Biochemist: The target is thiamine phosphate synthase from Muribaculaceae: MEIIVITSPDAVPGEAVVISELLDSGAANRVHLRRPYASAQEMGKLIEAVPQRLYGKLSVHSHFDLAIRYGLGGIHLNSHYSEIPAGFSGLISRSCHSLADIENAMQEDYVFLSPVFDSISKPGYESKFSNMSLYIANRFYCGKIMALGGITPEKLLPLQDIGFAGAAMLGCVWSAFLSGHINSFISNLICIRRQLNI

The starting minibinder is: QKFDFSDPKNLEKQMIEFYDFLEKKLGDNLDDLLAKFDTADDIVDYIIKNSSKFGKIGLDVDEFSDEEIKELKEFLKFELGVYRLENQ

Structural biologist: Every structure and effect here is computed, not measured.

Biochemist: Does the binder variant M15→W/K77→N enhance binding?

Structural biologist: No, predicted binding falls. Binder M15 rests against target F129 and M132, while binder K77 only grazes target D161 and I162. Tryptophan may be too bulky to replace flexible methionine, but the variant has no reliable placement to check.

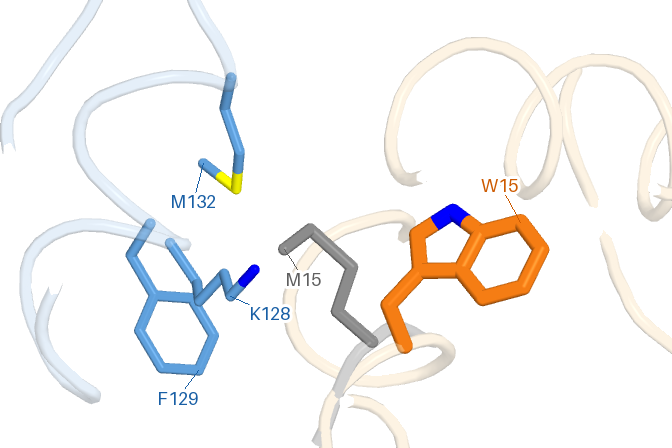
M15→W is overlaid on the earlier pose, with the old side chain gray, the new one orange, and target K128, F129 and M132 blue. Throughout, dashed lines are the polar contacts of just the one model drawn; the text follows the consensus of the predictions, so the two can differ.

Biochemist: Does E12→R/E71→R/F78→S impair binding?

Structural biologist: Yes, severely, in the prediction. Binder E12 contacts target F129 and M132, binder E71 forms a salt bridge with target R139, and binder F78 nestles among target N131, L134, Y135 and I162. The new arrangement is uncertain, but charge repulsion and lost aromatic packing could both contribute.

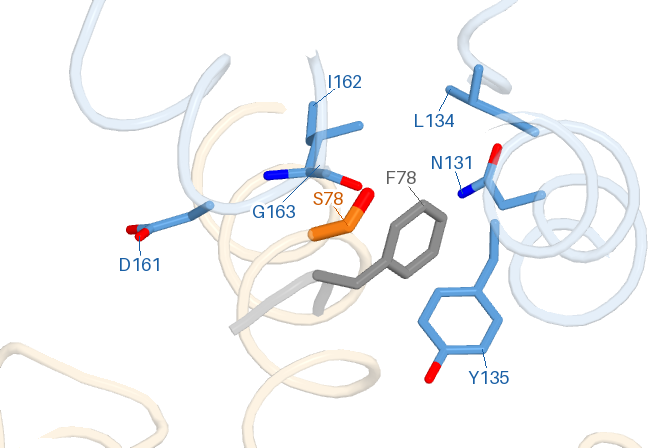
F78→S is overlaid on the earlier pose beside target L134, Y135 and I162.

Biochemist: Can I order Q1→S/K77→R/F78→H without worrying about losing binding?

Structural biologist: No, binding is expected to drop, and the pose is unclear. Binder Q1 has no consistent target contact. Histidine keeps a ring at binder position 78, but a smaller, more polar one that may suit target L134 and I162 poorly.

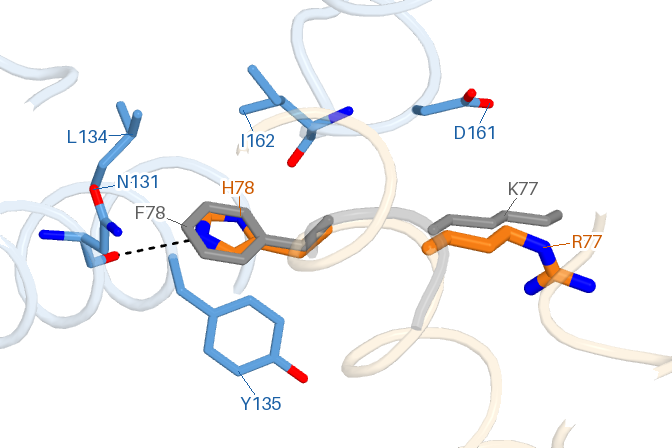
F78→H and K77→R appear with target Y135, D161 and I162.

Biochemist: How would D31→Q/E79→D/V82→Q change the interaction?

Structural biologist: It is predicted to weaken greatly, with no dependable pose. Binder D31 forms a salt bridge with target K128, which binder E79 skims, and binder V82 contacts target I162. Glutamine removes the bridge's negative charge and makes a hydrophobic contact polar; either could hurt.

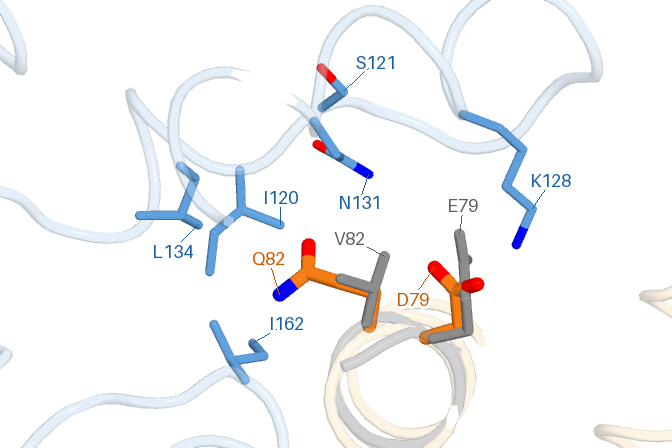
V82→Q and E79→D are overlaid on the earlier pose near target K128 and I162.

Biochemist: Does F5→M/V82→E enhance binding?

Structural biologist: No, modelled binding falls sharply, and the placement is unresolved. Binder F5, in a loop, only brushes target Y135 and F140. The likelier cost is putting a charged glutamate against hydrophobic target I162.

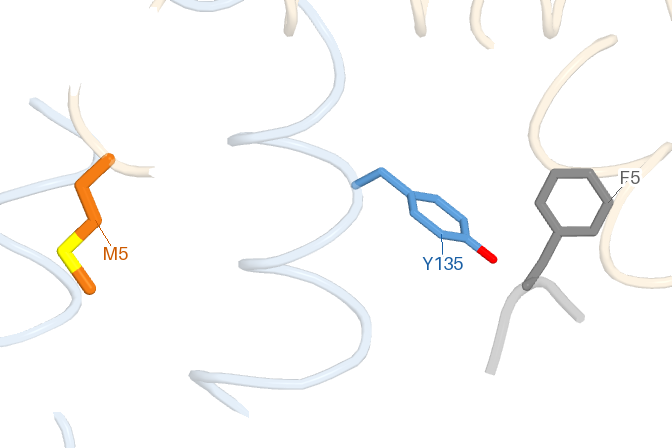
F5→M is overlaid on the earlier pose beside target Y135.

Biochemist: Does E74→N/F78→D impair binding?

Structural biologist: Yes, a large loss is predicted, so the starting sequence remains the working design. Binder E74 lies against target R139, and asparagine removes its complementary charge. Aspartate at binder position 78 would bring charge into a largely nonpolar patch. Without a trustworthy pose, both explanations are inferences.

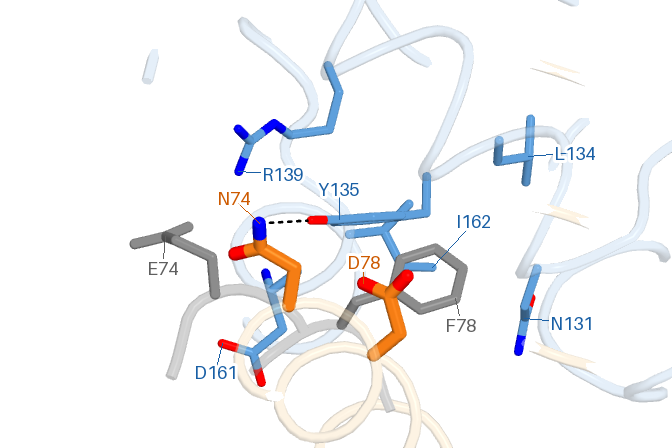
F78→D and E74→N appear with target L134, Y135, R139 and I162.

Biochemist: Can I order S51→A/E74→F/V82→I without losing binding?

Structural biologist: Yes, predicted binding improves, and this becomes the working design. On the binder's fourth helix, F74 keeps the contact with target R139 and adds Y135, while binder I82 keeps target I162 and adds N131. Binder position 51 makes no steady contact either way. The extra packing may outweigh a lost backbone hydrogen bond between binder F78 and target D161, though no edit is isolated.

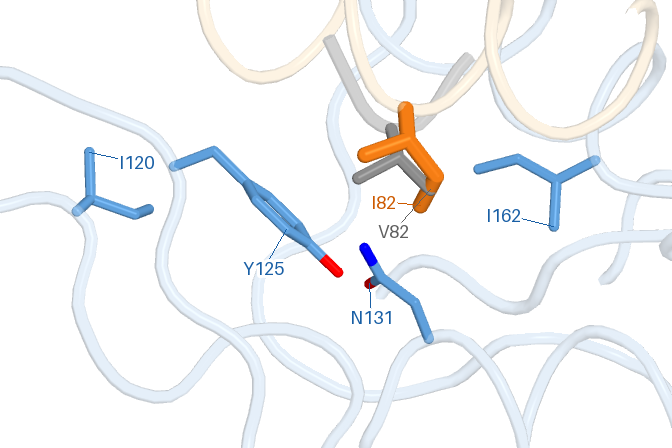
V82→I appears with target I120, Y125, N131 and I162.

Biochemist: How would K77→R/F78→Y change the interaction?

Structural biologist: The prediction is much weaker binding. Binder Y78 gains hydrogen bonds to the backbone of target N131, Y135 and D161, but binder R77 loosens the packing that lysine had on target D161. The binder also shifts, rearranging its first helix's contacts. Accommodating the hydroxyl may cost more than the new bonds repay.

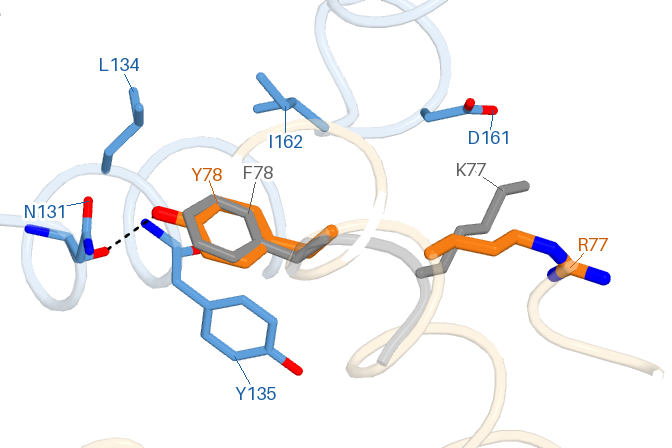
F78→Y and K77→R appear with target N131, Y135 and D161.

Biochemist: Does E12→F/L85→Y enhance binding?

Structural biologist: No, computed binding drops steeply, leaving no clear pose. In the working design, binder E12 lies against target I136 and F140, near the like-charged E103, so phenylalanine looks reasonable there. Binder L85, however, fits against target F117, K155 and P158, where tyrosine may be too large.

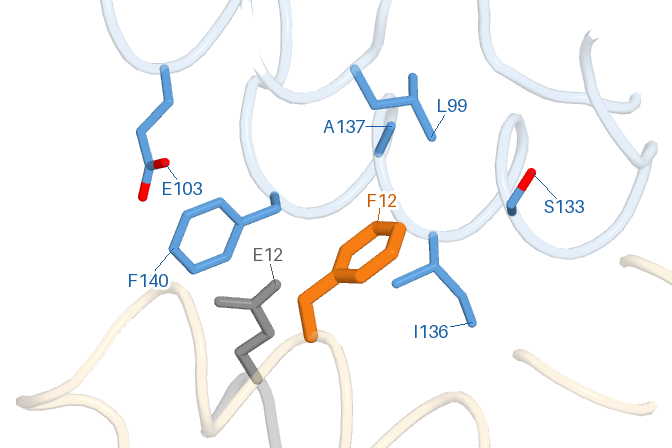
E12→F appears with target E103, I136 and F140.

Biochemist: Does E12→P/L85→E impair binding?

Structural biologist: Yes, it is predicted to suffer badly. The variant cannot be placed reliably, but proline could disrupt the binder's first helix, and glutamate would replace leucine's nonpolar contact with target F117 and P158 with a charge.

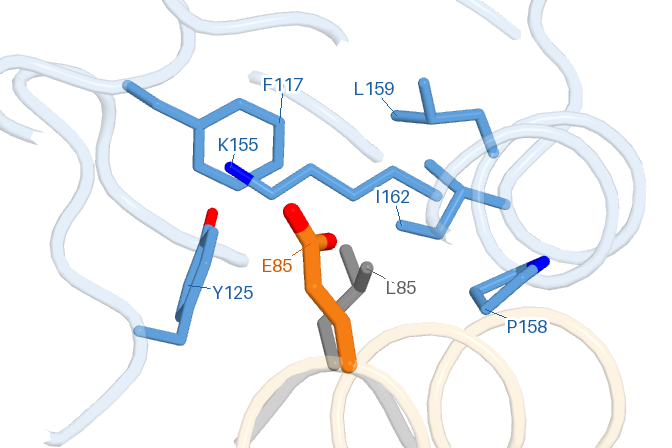
L85→E is overlaid on the earlier pose beside target F117, K155 and P158.

Biochemist: Can I order F74→E/G81→A/I82→F and keep binding?

Structural biologist: No, a large drop is expected. Reverting binder F74 removes the ring lying against target Y135. Binder G81 skims target P158, D161 and I162, so enlarging both it and binder I82 could crowd that surface, though the resulting geometry is unclear.

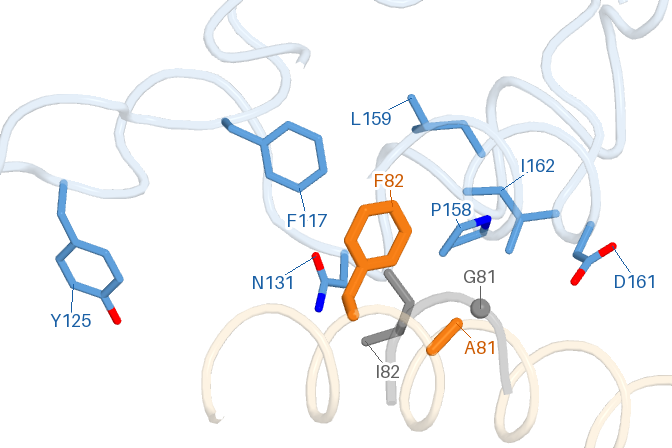
I82→F and G81→A appear with target N131, P158 and I162.

Biochemist: How would D20→E/K53→E change the interaction?

Structural biologist: It is predicted to strengthen greatly, and both edits enter the working design. Binder D20, on the first helix, hardly reaches target M132, whereas glutamate, one carbon longer, settles against it. Binder position 53 has no consistent contact before or after. The extra reach may help, but the contacts don't fully explain so large a gain.

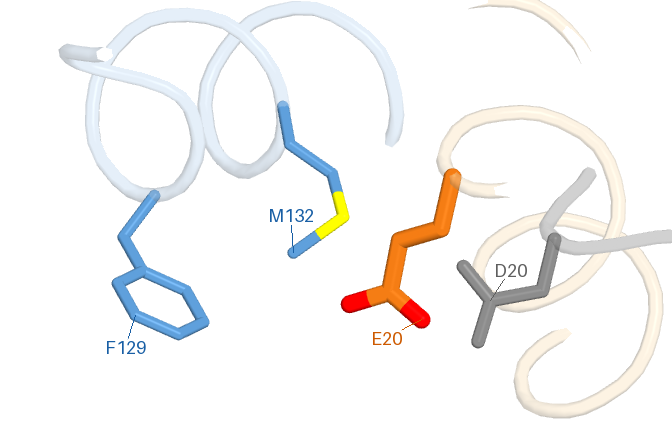
D20→E appears with target F129 and M132.

Biochemist: Does Y19→F/E86→V/N87→M enhance binding?

Structural biologist: No, it reduces predicted binding. Binder position 19 trades target M132 and Y135 for F129, and other first-helix contacts rearrange, with binder I16 leaving target I136. That may outweigh binder V86's closer packing against target K122 and P123. Binder position 87 stays unengaged.

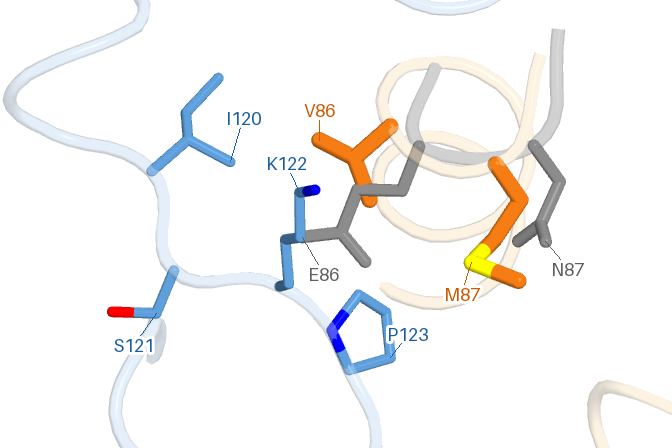
E86→V and N87→M appear with target I120, K122 and P123.

Biochemist: Does F78→L/Q88→D impair binding?

Structural biologist: Yes, the modelled loss is large, with no settled pose. Leucine is hydrophobic but may not fill the ring's space between target Y135 and I162. Binder Q88 hydrogen-bonds to the backbone of target E154, which a shorter, negative aspartate may not manage.

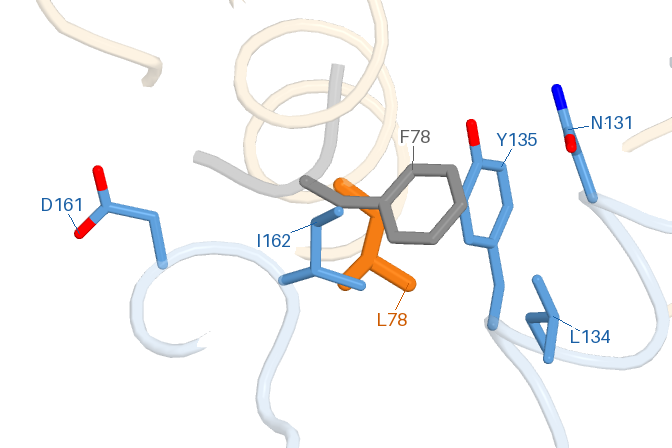
F78→L appears with target L134, Y135 and I162.

Biochemist: Can I order Y19→W/K77→H/E86→D without risking binding?

Structural biologist: No, predicted binding falls a long way. Binder H77 gains hydrogen bonds to target D161, and binder D86 meets target F117. But the pose shifts: binder position 19 leaves target M132 and Y135 for K128, and binder I16 loses target I136. As in the Y19→F round, displacing the first helix's contacts may be the cost.

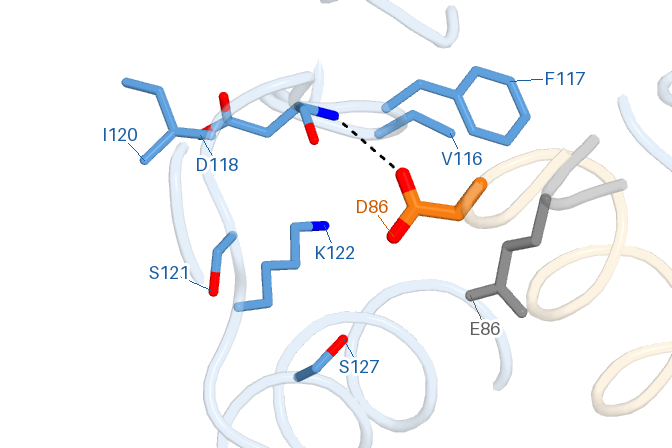
E86→D appears with target F117, I120 and K122.

Biochemist: How would D31→S/E86→K change the interaction?

Structural biologist: It is expected to strengthen, and both edits are kept. Binder E86 only brushes target residues 120 to 123, whereas lysine lies against target I120, which binder L85 now reaches too. Lysine's long hydrocarbon stem may supply that packing. Binder D31 has already lost its salt bridge and serine adds no contact, though it could still contribute.

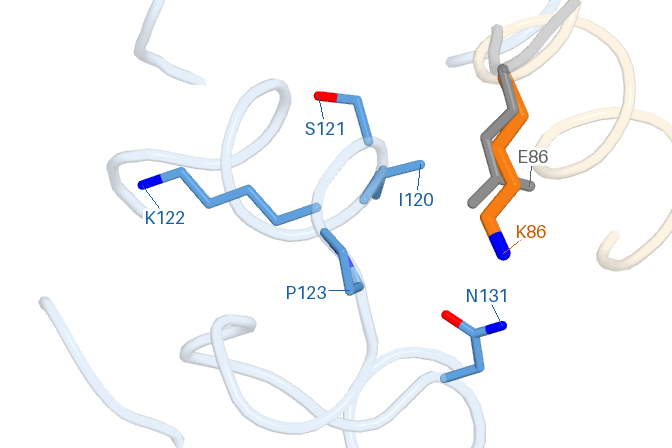
E86→K appears with target I120, S121, K122 and P123.

Biochemist: Which design comes out best overall?

Structural biologist: The one carrying D20→E/D31→S/S51→A/K53→E/E74→F/V82→I/E86→K. Its interface is confidently modelled, and it is predicted to bind far better than the start: QKFDFSDPKNLEKQMIEFYEFLEKKLGDNLSDLLAKFDTADDIVDYIIKNASEFGKIGLDVDEFSDEEIKELKFFLKFELGIYRLKNQ

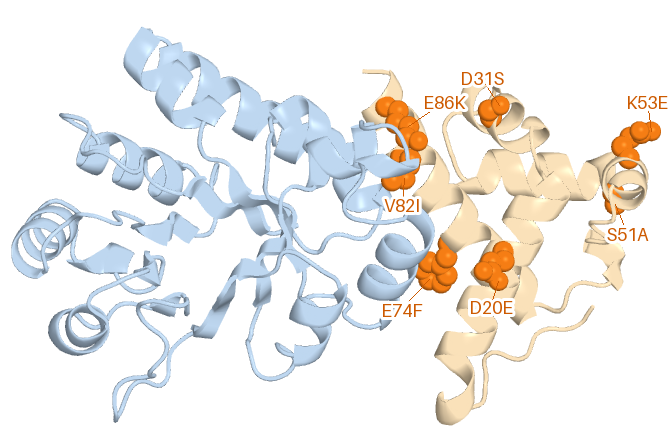
The final complex shows the target in pale blue and the binder in pale orange, with side chains changed from the start as orange spheres.

Biochemist: What does this target want from a binder?

Structural biologist: The predictions favor a closely fitted hydrophobic face on the binder's fourth helix. That means phenylalanine at 78 against target L134, Y135 and I162, phenylalanine at 74 against target Y135 and R139, and branched aliphatic side chains at 82 and 85 against target I120 and I162. Around that core, binder E71 pairs with target R139, binder K86 leans on target I120, and binder Q88 hydrogen-bonds to target E154's backbone.

On the binder's first helix, they favor M15 against target R139 and F140, with binder I16, Y19 and E20 gathered around target M132.

They disfavor replacing binder F78 or Y19, putting polar or larger aromatic side chains at binder positions 82 and 85, and gaining hydrogen bonds at the price of a shifted pose. Since every round combines edits, each preference for a single position is an inference.